Tuning a minibinder against a DSBA-like thioredoxin domain

The starting design was a helical minibinder of 90 residues, modelled against a DSBA-like thioredoxin domain-containing protein from Gammaproteobacteria. Every structure and binding effect described here was computed, and none was measured.

Target sequence: MLAMRIEFFHDVLSCWCFNASERLRTFVSAHPQVEVIHRAWPLGTDRTLFTRLFPDPKAAKHEIVLQHWGDAVRVEHEHRIRPELMMSRDFDYPYSMPAQRGCKAAEKQAGQQGHWDYFDRAQQAHLSDCDNVADPDVLTRCARDVGLDVNAWLRDFEDSQRDIEIGMDLGLAKAYGVVRVPILIADGRAQLHGDPWSTFGYRITAERLDAWYADLARARQTGRF

Starting design: MSIDSPEMKEARRKLRRIGSNEEQIEFHRLFVEGDGEELLGRVIAALLNDEKAFELIDRVRESLSEEDREVFDEYVNFLLDIFKEMLKSL

A model of the two together, with the target as the first chain:
Amino acid sequence: MLAMRIEFFHDVLSCWCFNASERLRTFVSAHPQVEVIHRAWPLGTDRTLFTRLFPDPKAAKHEIVLQHWGDAVRVEHEHRIRPELMMSRDFDYPYSMPAQRGCKAAEKQAGQQGHWDYFDRAQQAHLSDCDNVADPDVLTRCARDVGLDVNAWLRDFEDSQRDIEIGMDLGLAKAYGVVRVPILIADGRAQLHGDPWSTFGYRITAERLDAWYADLARARQTGRF
Amino acid sequence: MSIDSPEMKEARRKLRRIGSNEEQIEFHRLFVEGDGEELLGRVIAALLNDEKAFELIDRVRESLSEEDREVFDEYVNFLLDIFKEMLKSL
């Protein structure tokens, strides 16, 4: 069978991406013909975003952690997400860009697998350890924890080329019509995503992933992909 | 889909009378024209590039009469609610 490319658009801050990533790892272990390409989709691109959407940064953190992480905890069978611990922290809810730069630095050093390993470790730092992933010291620890050359990673992390790479992913997301994460896009056209208008539609479950893949495999056999 | 809710469709209808300068026309192009997933995707992409999107929104608002500002503010608040709903991805 010809290789299938799946583009996984994600944000380190997304609790829904955290569980989808684990499910996708299990899926690809059973489907060695699948290549995963990681794409950055930072929803919170700078520190001021939340001042336009919320009365203050504390209100933003309160809503995101108590409601969004709370929803994920209630419907996901994985118990790694810790909203009460995050609420105990006194830093403002982090913005996405620093961690996404970290992912691109990992990718430069160690390819798509390096990106994936760093992404998962940074998500653990954010959702489980409840550390501030806008803090470069936290992000540097993530690089060390996944076995990267920390000095090289730091140089690449600080290089503005990472911003260009993220911008290219955002441009591709725009071309594909990406409006939520997690989202998977197969062969540049077929999408699997949550429905933001349903109570639990942000999930990519193993069942949904298997059904989606079965449809893709059938379509490729008939040439109607 | 909430981008196509009756409230948002009505607000877009009311906004069709705004477009007397280039910034108002650009606001329509980014945030008003179309419907469904195409409009939603364009709105989200614009708001993710927030340095320019919010600057445009602010300048357009300043250019409007008081009556038109009320309609504009209602629509922008709907757009921000949609974008805030997307924060549930976080």

The binder met the target with its third, fourth and fifth helices. Helix 3 lay against the target's Trp41, Leu43, Lys174 and Val179, and helix 4 against its Arg52. Helix 5 crossed a hydrophobic patch that included the target's Leu43, Leu49 and Leu53, and the chain ended beside the target's Ser14, Cys15 and Trp16. Each mutant below carried one mutation in the binder and was made from, and compared with, the best design so far.

The first mutation, p.Phe54Gln, replaced a ring on helix 4 that rested on the target's Arg52. Relative to the starting design, this mutant was predicted to bind worse, and it was set aside. The glutamine could not be placed reliably, so its contacts offered no explanation, although losing a broad packing surface was a plausible cause.

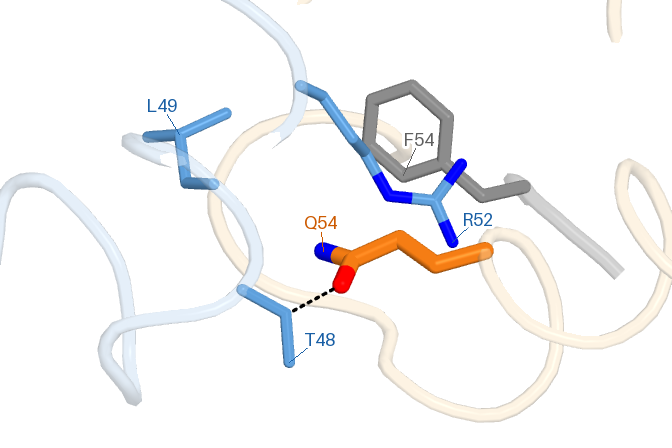
The binder's p.Phe54Gln mutation, with the old side chain in gray, the new one in orange, and the target's Thr48, Leu49 and Arg52 in blue. These views use one predicted model apiece and draw its polar contacts as dashes; the text goes by what most predictions agree on, which may be fewer bonds.

On helix 3, p.Leu48Gln changed a leucine that lay against the target's Trp41 and Leu43. As a variant of the starting design, it was a far stronger binder in the prediction, and it became the best design so far. The glutamine stayed against Trp41 and hydrogen-bonded to the backbone of the target's Pro42, while its own backbone bonded to the target's Thr45. An amide probably suited this spot because it could satisfy a polar backbone group among otherwise greasy neighbours.

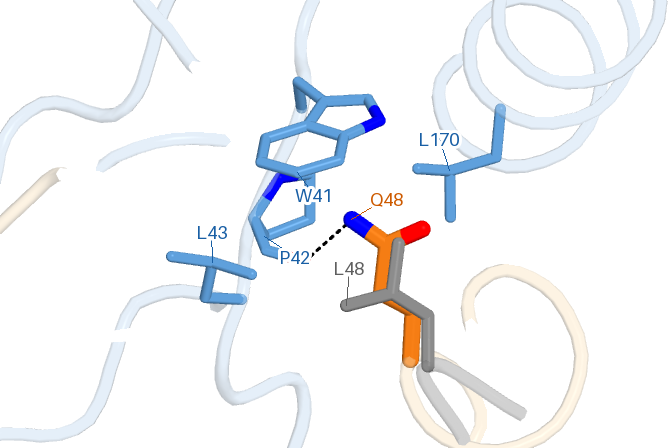
The p.Leu48Gln mutation beside the target's Trp41, Pro42, Leu43 and Leu170.

The mutation p.Phe83Tyr added a hydroxyl to a helix 5 ring that touched the target's Leu43 and Leu49. The computed result was a better binder than the best design so far, and the tyrosine was carried forward with Gln48. It kept both contacts, reached the target's Leu53 and formed a hydrogen bond to the backbone of Leu43. The likely advantage was that it gained a polar bond without giving up aromatic packing.

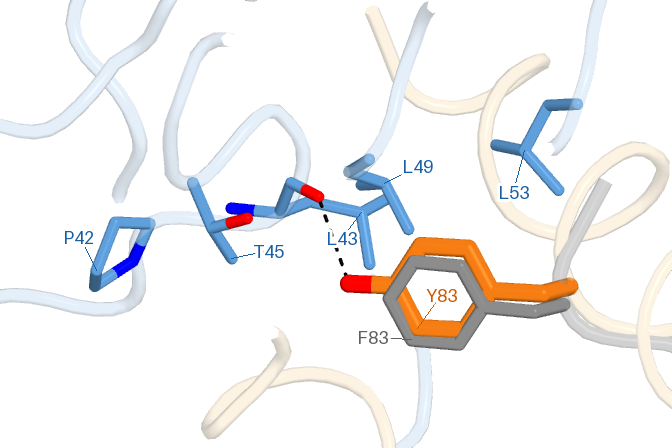
The p.Phe83Tyr mutation with the target's Pro42, Leu43, Thr45, Leu49 and Leu53.

In the loop between helices 3 and 4, p.Asp50Gly removed an aspartate that hydrogen-bonded to the target's Thr45 and to the backbone of its Leu49, touched that leucine, and lay near the target's similarly charged Asp46. On this prediction, the mutation would make binding stronger, so it joined Gln48 and Tyr83 in the best design so far. Glycine itself only grazed the target, but the backbones of the binder's Gln48 and Glu51 gained hydrogen bonds to the target's Thr45 and Asp46, respectively, and Glu51 settled against its Thr48. A small, flexible residue may have let its neighbours fit better, perhaps helped by the removal of charge repulsion.

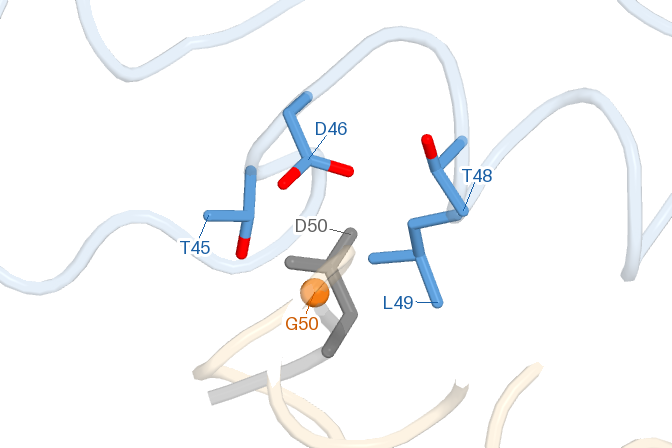
The p.Asp50Gly mutation near the target's Thr45, Asp46, Thr48 and Leu49.

The mutation p.Phe54Gln was then made in this new setting, where the binder's ring contacted the target's Thr48, Leu49 and Arg52. Were the binder to take it on, the expected result would be a large loss of binding, so phenylalanine stayed. Glutamine still reached Thr48 and Arg52 but missed Leu49. A narrow polar side chain was probably a poor substitute for a ring spanning this surface.

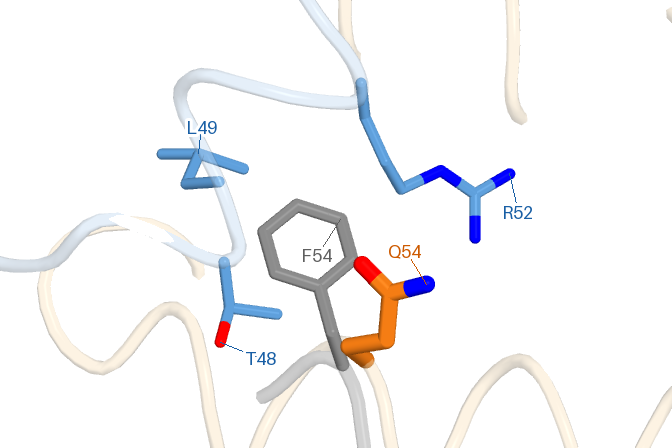
The p.Phe54Gln mutation in the updated binder, with the target's Thr48, Leu49 and Arg52.

With p.Gln48Met, a nonpolar side chain replaced the glutamine that touched the target's Trp41 and bonded to its Pro42 and Thr45. Relative to the best design so far, this made the modelled interaction far weaker, and it was dropped. Methionine lay against the target's Trp41, Leu43, Thr45 and Leu170 and kept the backbone bond to Thr45, but the bond to Pro42 was gone. Wider packing apparently could not make up for that hydrogen bond.

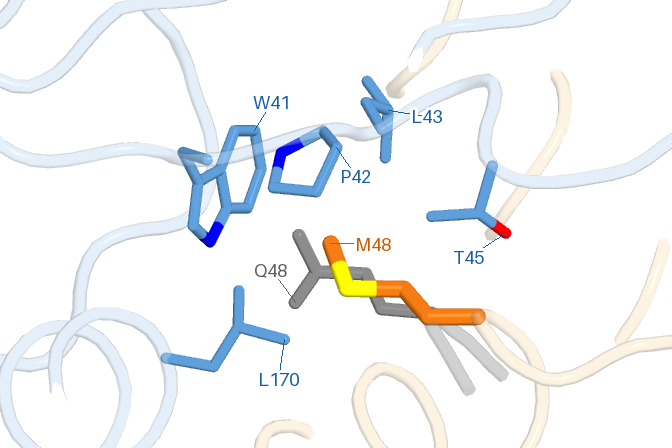
The p.Gln48Met mutation among the target's Trp41, Pro42, Leu43, Thr45 and Leu170.

On helix 1, p.Arg16Lys exchanged an arginine that had no lasting contact with the target. Relative to the best design so far, the mutant was predicted to bind about the same, and it was not kept. Lysine found no steady partner either, as might be expected for a conservative change away from the interface.

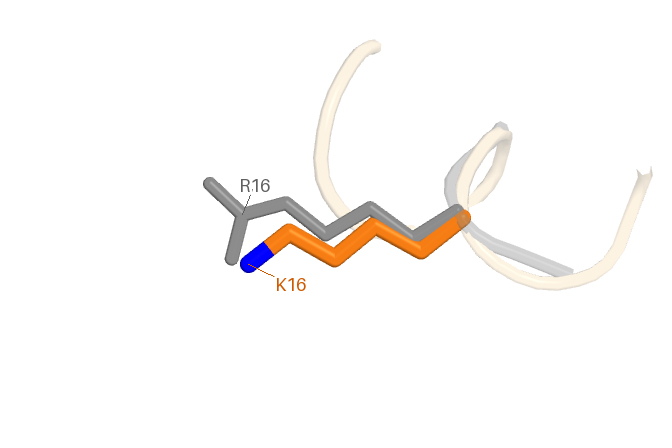
The p.Arg16Lys mutation, with no target residue near enough to draw.

The mutation p.Leu47Met altered a helix 3 leucine that only brushed the target's Leu49. As a variant of the best design so far, it was computed to be about equally effective, and leucine was retained. Methionine made the same glancing contact, which suggested that neither side chain contributed much to the interface.

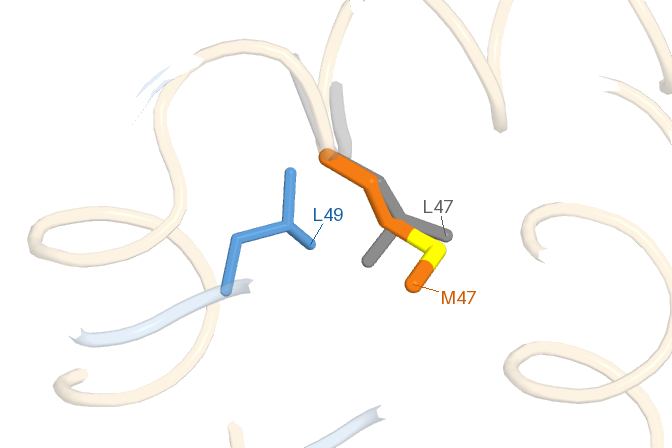
The p.Leu47Met mutation next to the target's Leu49.

On helix 5, p.Met86Trp replaced a methionine nestled against the target's Leu43, Val179 and Arg180. The prediction was for a far poorer binder than the best design so far, and the mutant was discarded. Tryptophan touched Val179 and hydrogen-bonded to its backbone, but lost Leu43 and Arg180. The large, rigid ring probably could not follow a surface to which the flexible methionine had adapted.

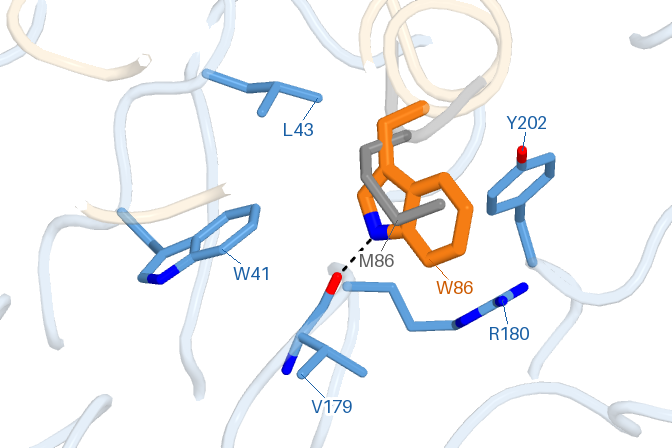
The p.Met86Trp mutation with the target's Trp41, Leu43, Val179, Arg180 and Tyr202.

Further along that helix, p.Ser89Asn enlarged a serine that sat against the target's Arg180 and Val181 and bonded through its backbone to the target's Ser14. On this prediction, the mutation would make binding weaker, so serine stayed. Asparagine preserved those contacts, touched the target's Leu43 and Tyr202, and bonded to the backbone of Val181. These gains did not explain the result, though the binder's neighbouring Leu90 lost its hold on Leu43, a possible sign of crowding.

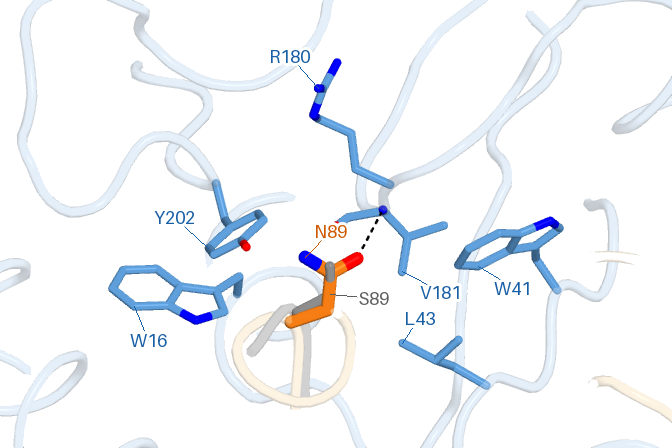
The p.Ser89Asn mutation with the target's Trp16, Trp41, Leu43, Arg180, Val181 and Tyr202.

The mutation p.Gly50Asn put a side chain on the loop glycine, which lightly touched the target's Asp46 and Leu49. Were the binder to adopt it, the predicted result would be a loss of binding, and glycine was kept. Asparagine hydrogen-bonded to the target's Thr45 and Asp46 and leaned on Leu49, but the binder's Gln48 and Glu51 lost their backbone bonds to the target. Since asparagine is neutral, glycine's benefit seemed to involve the fit of the loop as well as any relief from charge.

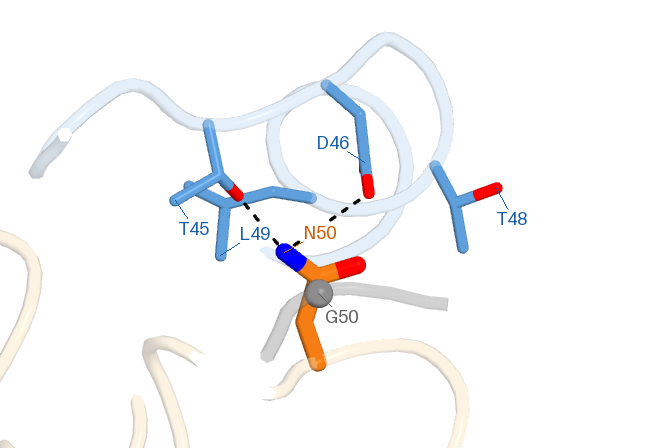
The p.Gly50Asn mutation near the target's Thr45, Asp46, Thr48 and Leu49.

At the end of helix 3, p.Asn49Lys introduced a positive charge where an asparagine skimmed the target's Asp46. Relative to the best design so far, this made the computed interaction neither clearly stronger nor weaker, and it was not adopted. Lysine also barely reached Asp46 and formed no salt bridge, so the opposite charges probably stayed too loosely associated to matter.

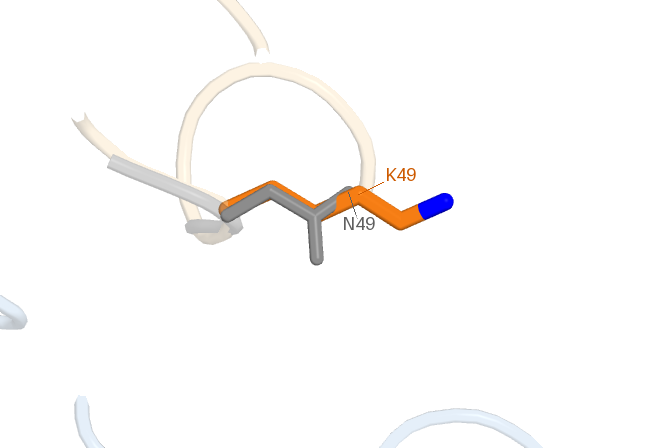
The p.Asn49Lys mutation, with no target residue close enough to be shown.

On helix 4, p.Glu51Arg reversed the charge of a glutamate that rested on the target's Thr48 and made a backbone hydrogen bond to its Asp46, despite their like charges. Relative to the best design so far, the mutant was expected to bind worse, and it was left behind. Arginine made only faint contact with either residue. Losing the bond and the packing probably outweighed any benefit from the complementary charge.

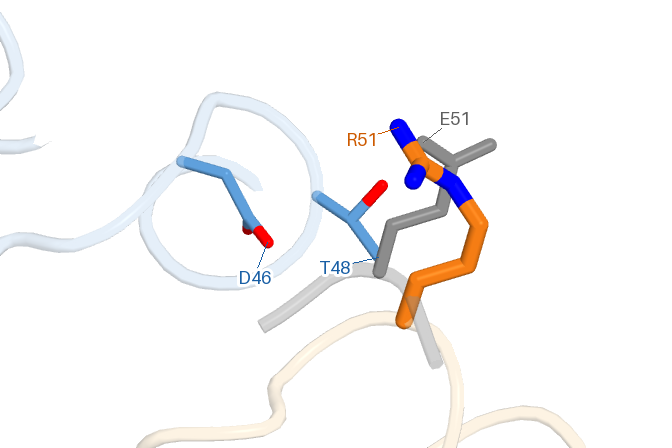
The p.Glu51Arg mutation beside the target's Asp46 and Thr48.

At the binder's C terminus, p.Leu90Phe replaced a leucine tucked among the target's Asp11, Leu13, Ser14 and Leu43, with its backbone bonded to that of the target's Cys15. As a variant of the best design so far, it was modelled as a weaker binder, so leucine remained. Phenylalanine kept the backbone bond and both target leucines but lost Asp11 and Ser14. A flat ring seemed to fit this recess less well than a branched side chain.

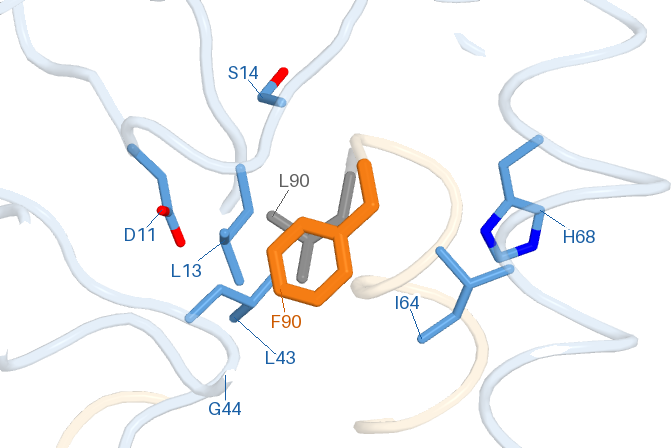
The p.Leu90Phe mutation with the target's Asp11, Leu13, Ser14, Leu43, Gly44, Ile64 and His68.

The mutation p.Arg42Asn shortened and neutralized a helix 3 residue that scarcely reached the target's Lys174. The prediction put it roughly on par with the best design so far, which stayed unchanged. Asparagine was just as marginal a contact, suggesting that any repulsion between the arginine and Lys174 had mattered little.

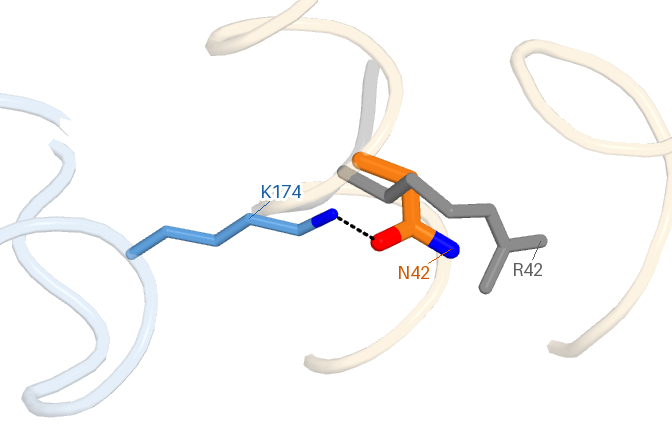
The p.Arg42Asn mutation near the target's Lys174.

In a binder loop, p.Asp35Glu lengthened an acidic side chain that made no persistent contact with the target. On this prediction, binding would be much the same, and aspartate was retained. Glutamate likewise stayed out of the interface, where its extra length presumably could have had an effect.

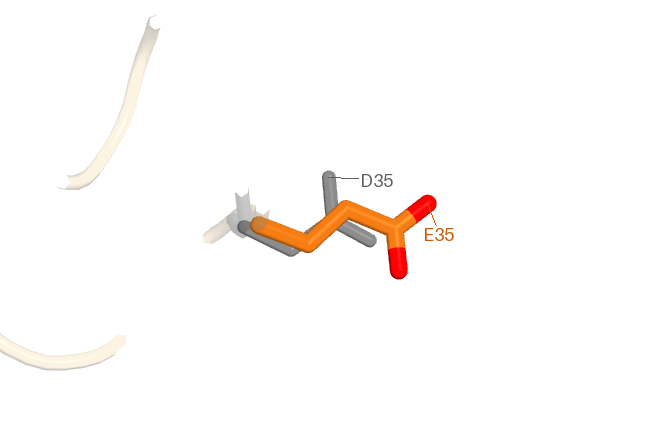
The p.Asp35Glu mutation, with no target residue within drawing range.

With p.Gln48Ile, a branched hydrophobic residue replaced the glutamine that lay on the target's Trp41 and bonded to its Pro42 and Thr45. Were the binder to take this on, the computed result would be a large loss of binding, so glutamine stayed. Isoleucine touched the target's Trp41, Pro42 and Leu170 but made neither hydrogen bond. Like leucine and methionine, it had no side-chain donor for the Pro42 backbone, the likeliest reason that all three trailed glutamine.

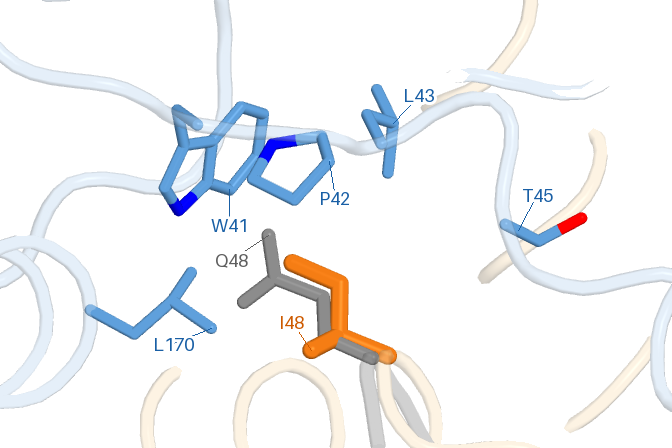
The p.Gln48Ile mutation among the target's Trp41, Pro42, Leu43, Thr45 and Leu170.

The mutation p.Tyr83Lys replaced the ring that covered the target's Leu43, Leu49 and Leu53 and bonded to the Leu43 backbone. Relative to the best design so far, it made the predicted interaction far weaker, and it was rejected. Lysine kept the hydrogen bond and still touched Leu49 and Leu53, but no longer packed against Leu43. The bond alone appeared insufficient, and a charge among these leucines was probably costly as well.

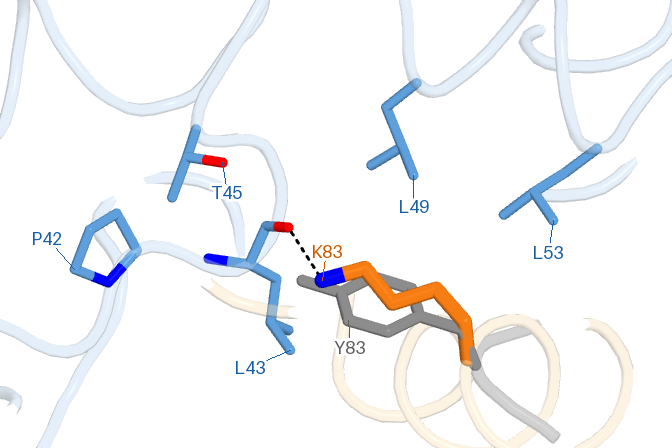
The p.Tyr83Lys mutation with the target's Pro42, Leu43, Thr45, Leu49 and Leu53.

The best design overall combined p.Leu48Gln, p.Asp50Gly and p.Phe83Tyr. It was predicted to bind far better than the starting design, and its interface was modelled with confidence.

Final design: MSIDSPEMKEARRKLRRIGSNEEQIEFHRLFVEGDGEELLGRVIAALQNGEKAFELIDRVRESLSEEDREVFDEYVNFLLDIYKEMLKSL

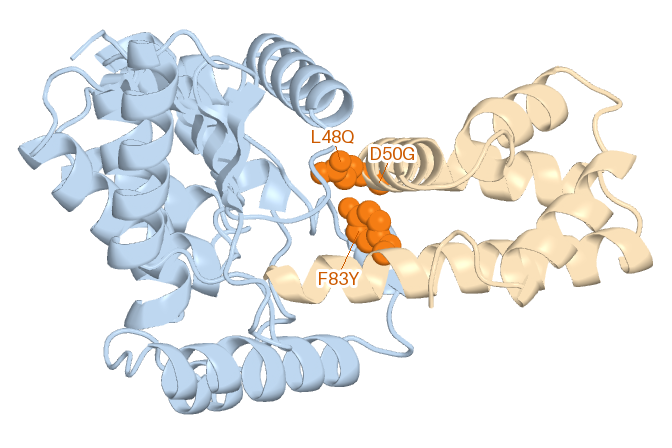
The whole final complex, with the target in pale blue, the binder in pale orange, and the side chains that differ from the start as orange spheres.

Against this target, the predictions favored a binder that combined hydrogen bonds to the target's loop from Trp41 to Asp46 with close packing on the nearby leucines. On the binder, that meant glutamine at position 48 and tyrosine at 83 to reach the target's backbone, and glycine at 50, which seemed to let Gln48 and Glu51 make backbone bonds of their own. The predictions also preferred an aromatic ring at 54, a flexible methionine at 86, a small serine at 89 and a branched leucine at 90. Salt bridges from the binder's Asp58 and Lys84 to the target's Arg52 and Glu63, respectively, were part of the modelled interface, but their importance was not tested.

The changes to avoid, on these predictions, were nonpolar residues at binder position 48, aspartate or asparagine at 50, arginine at 51, loss of the ring at 54 or 83, and added bulk at 86, 89 or 90. Mutations at 16, 35, 42, 47 and 49, which hardly met the target, made little computed difference. A new contact or hydrogen bond was no guarantee of better predicted binding, and each had to be weighed against the contacts it displaced.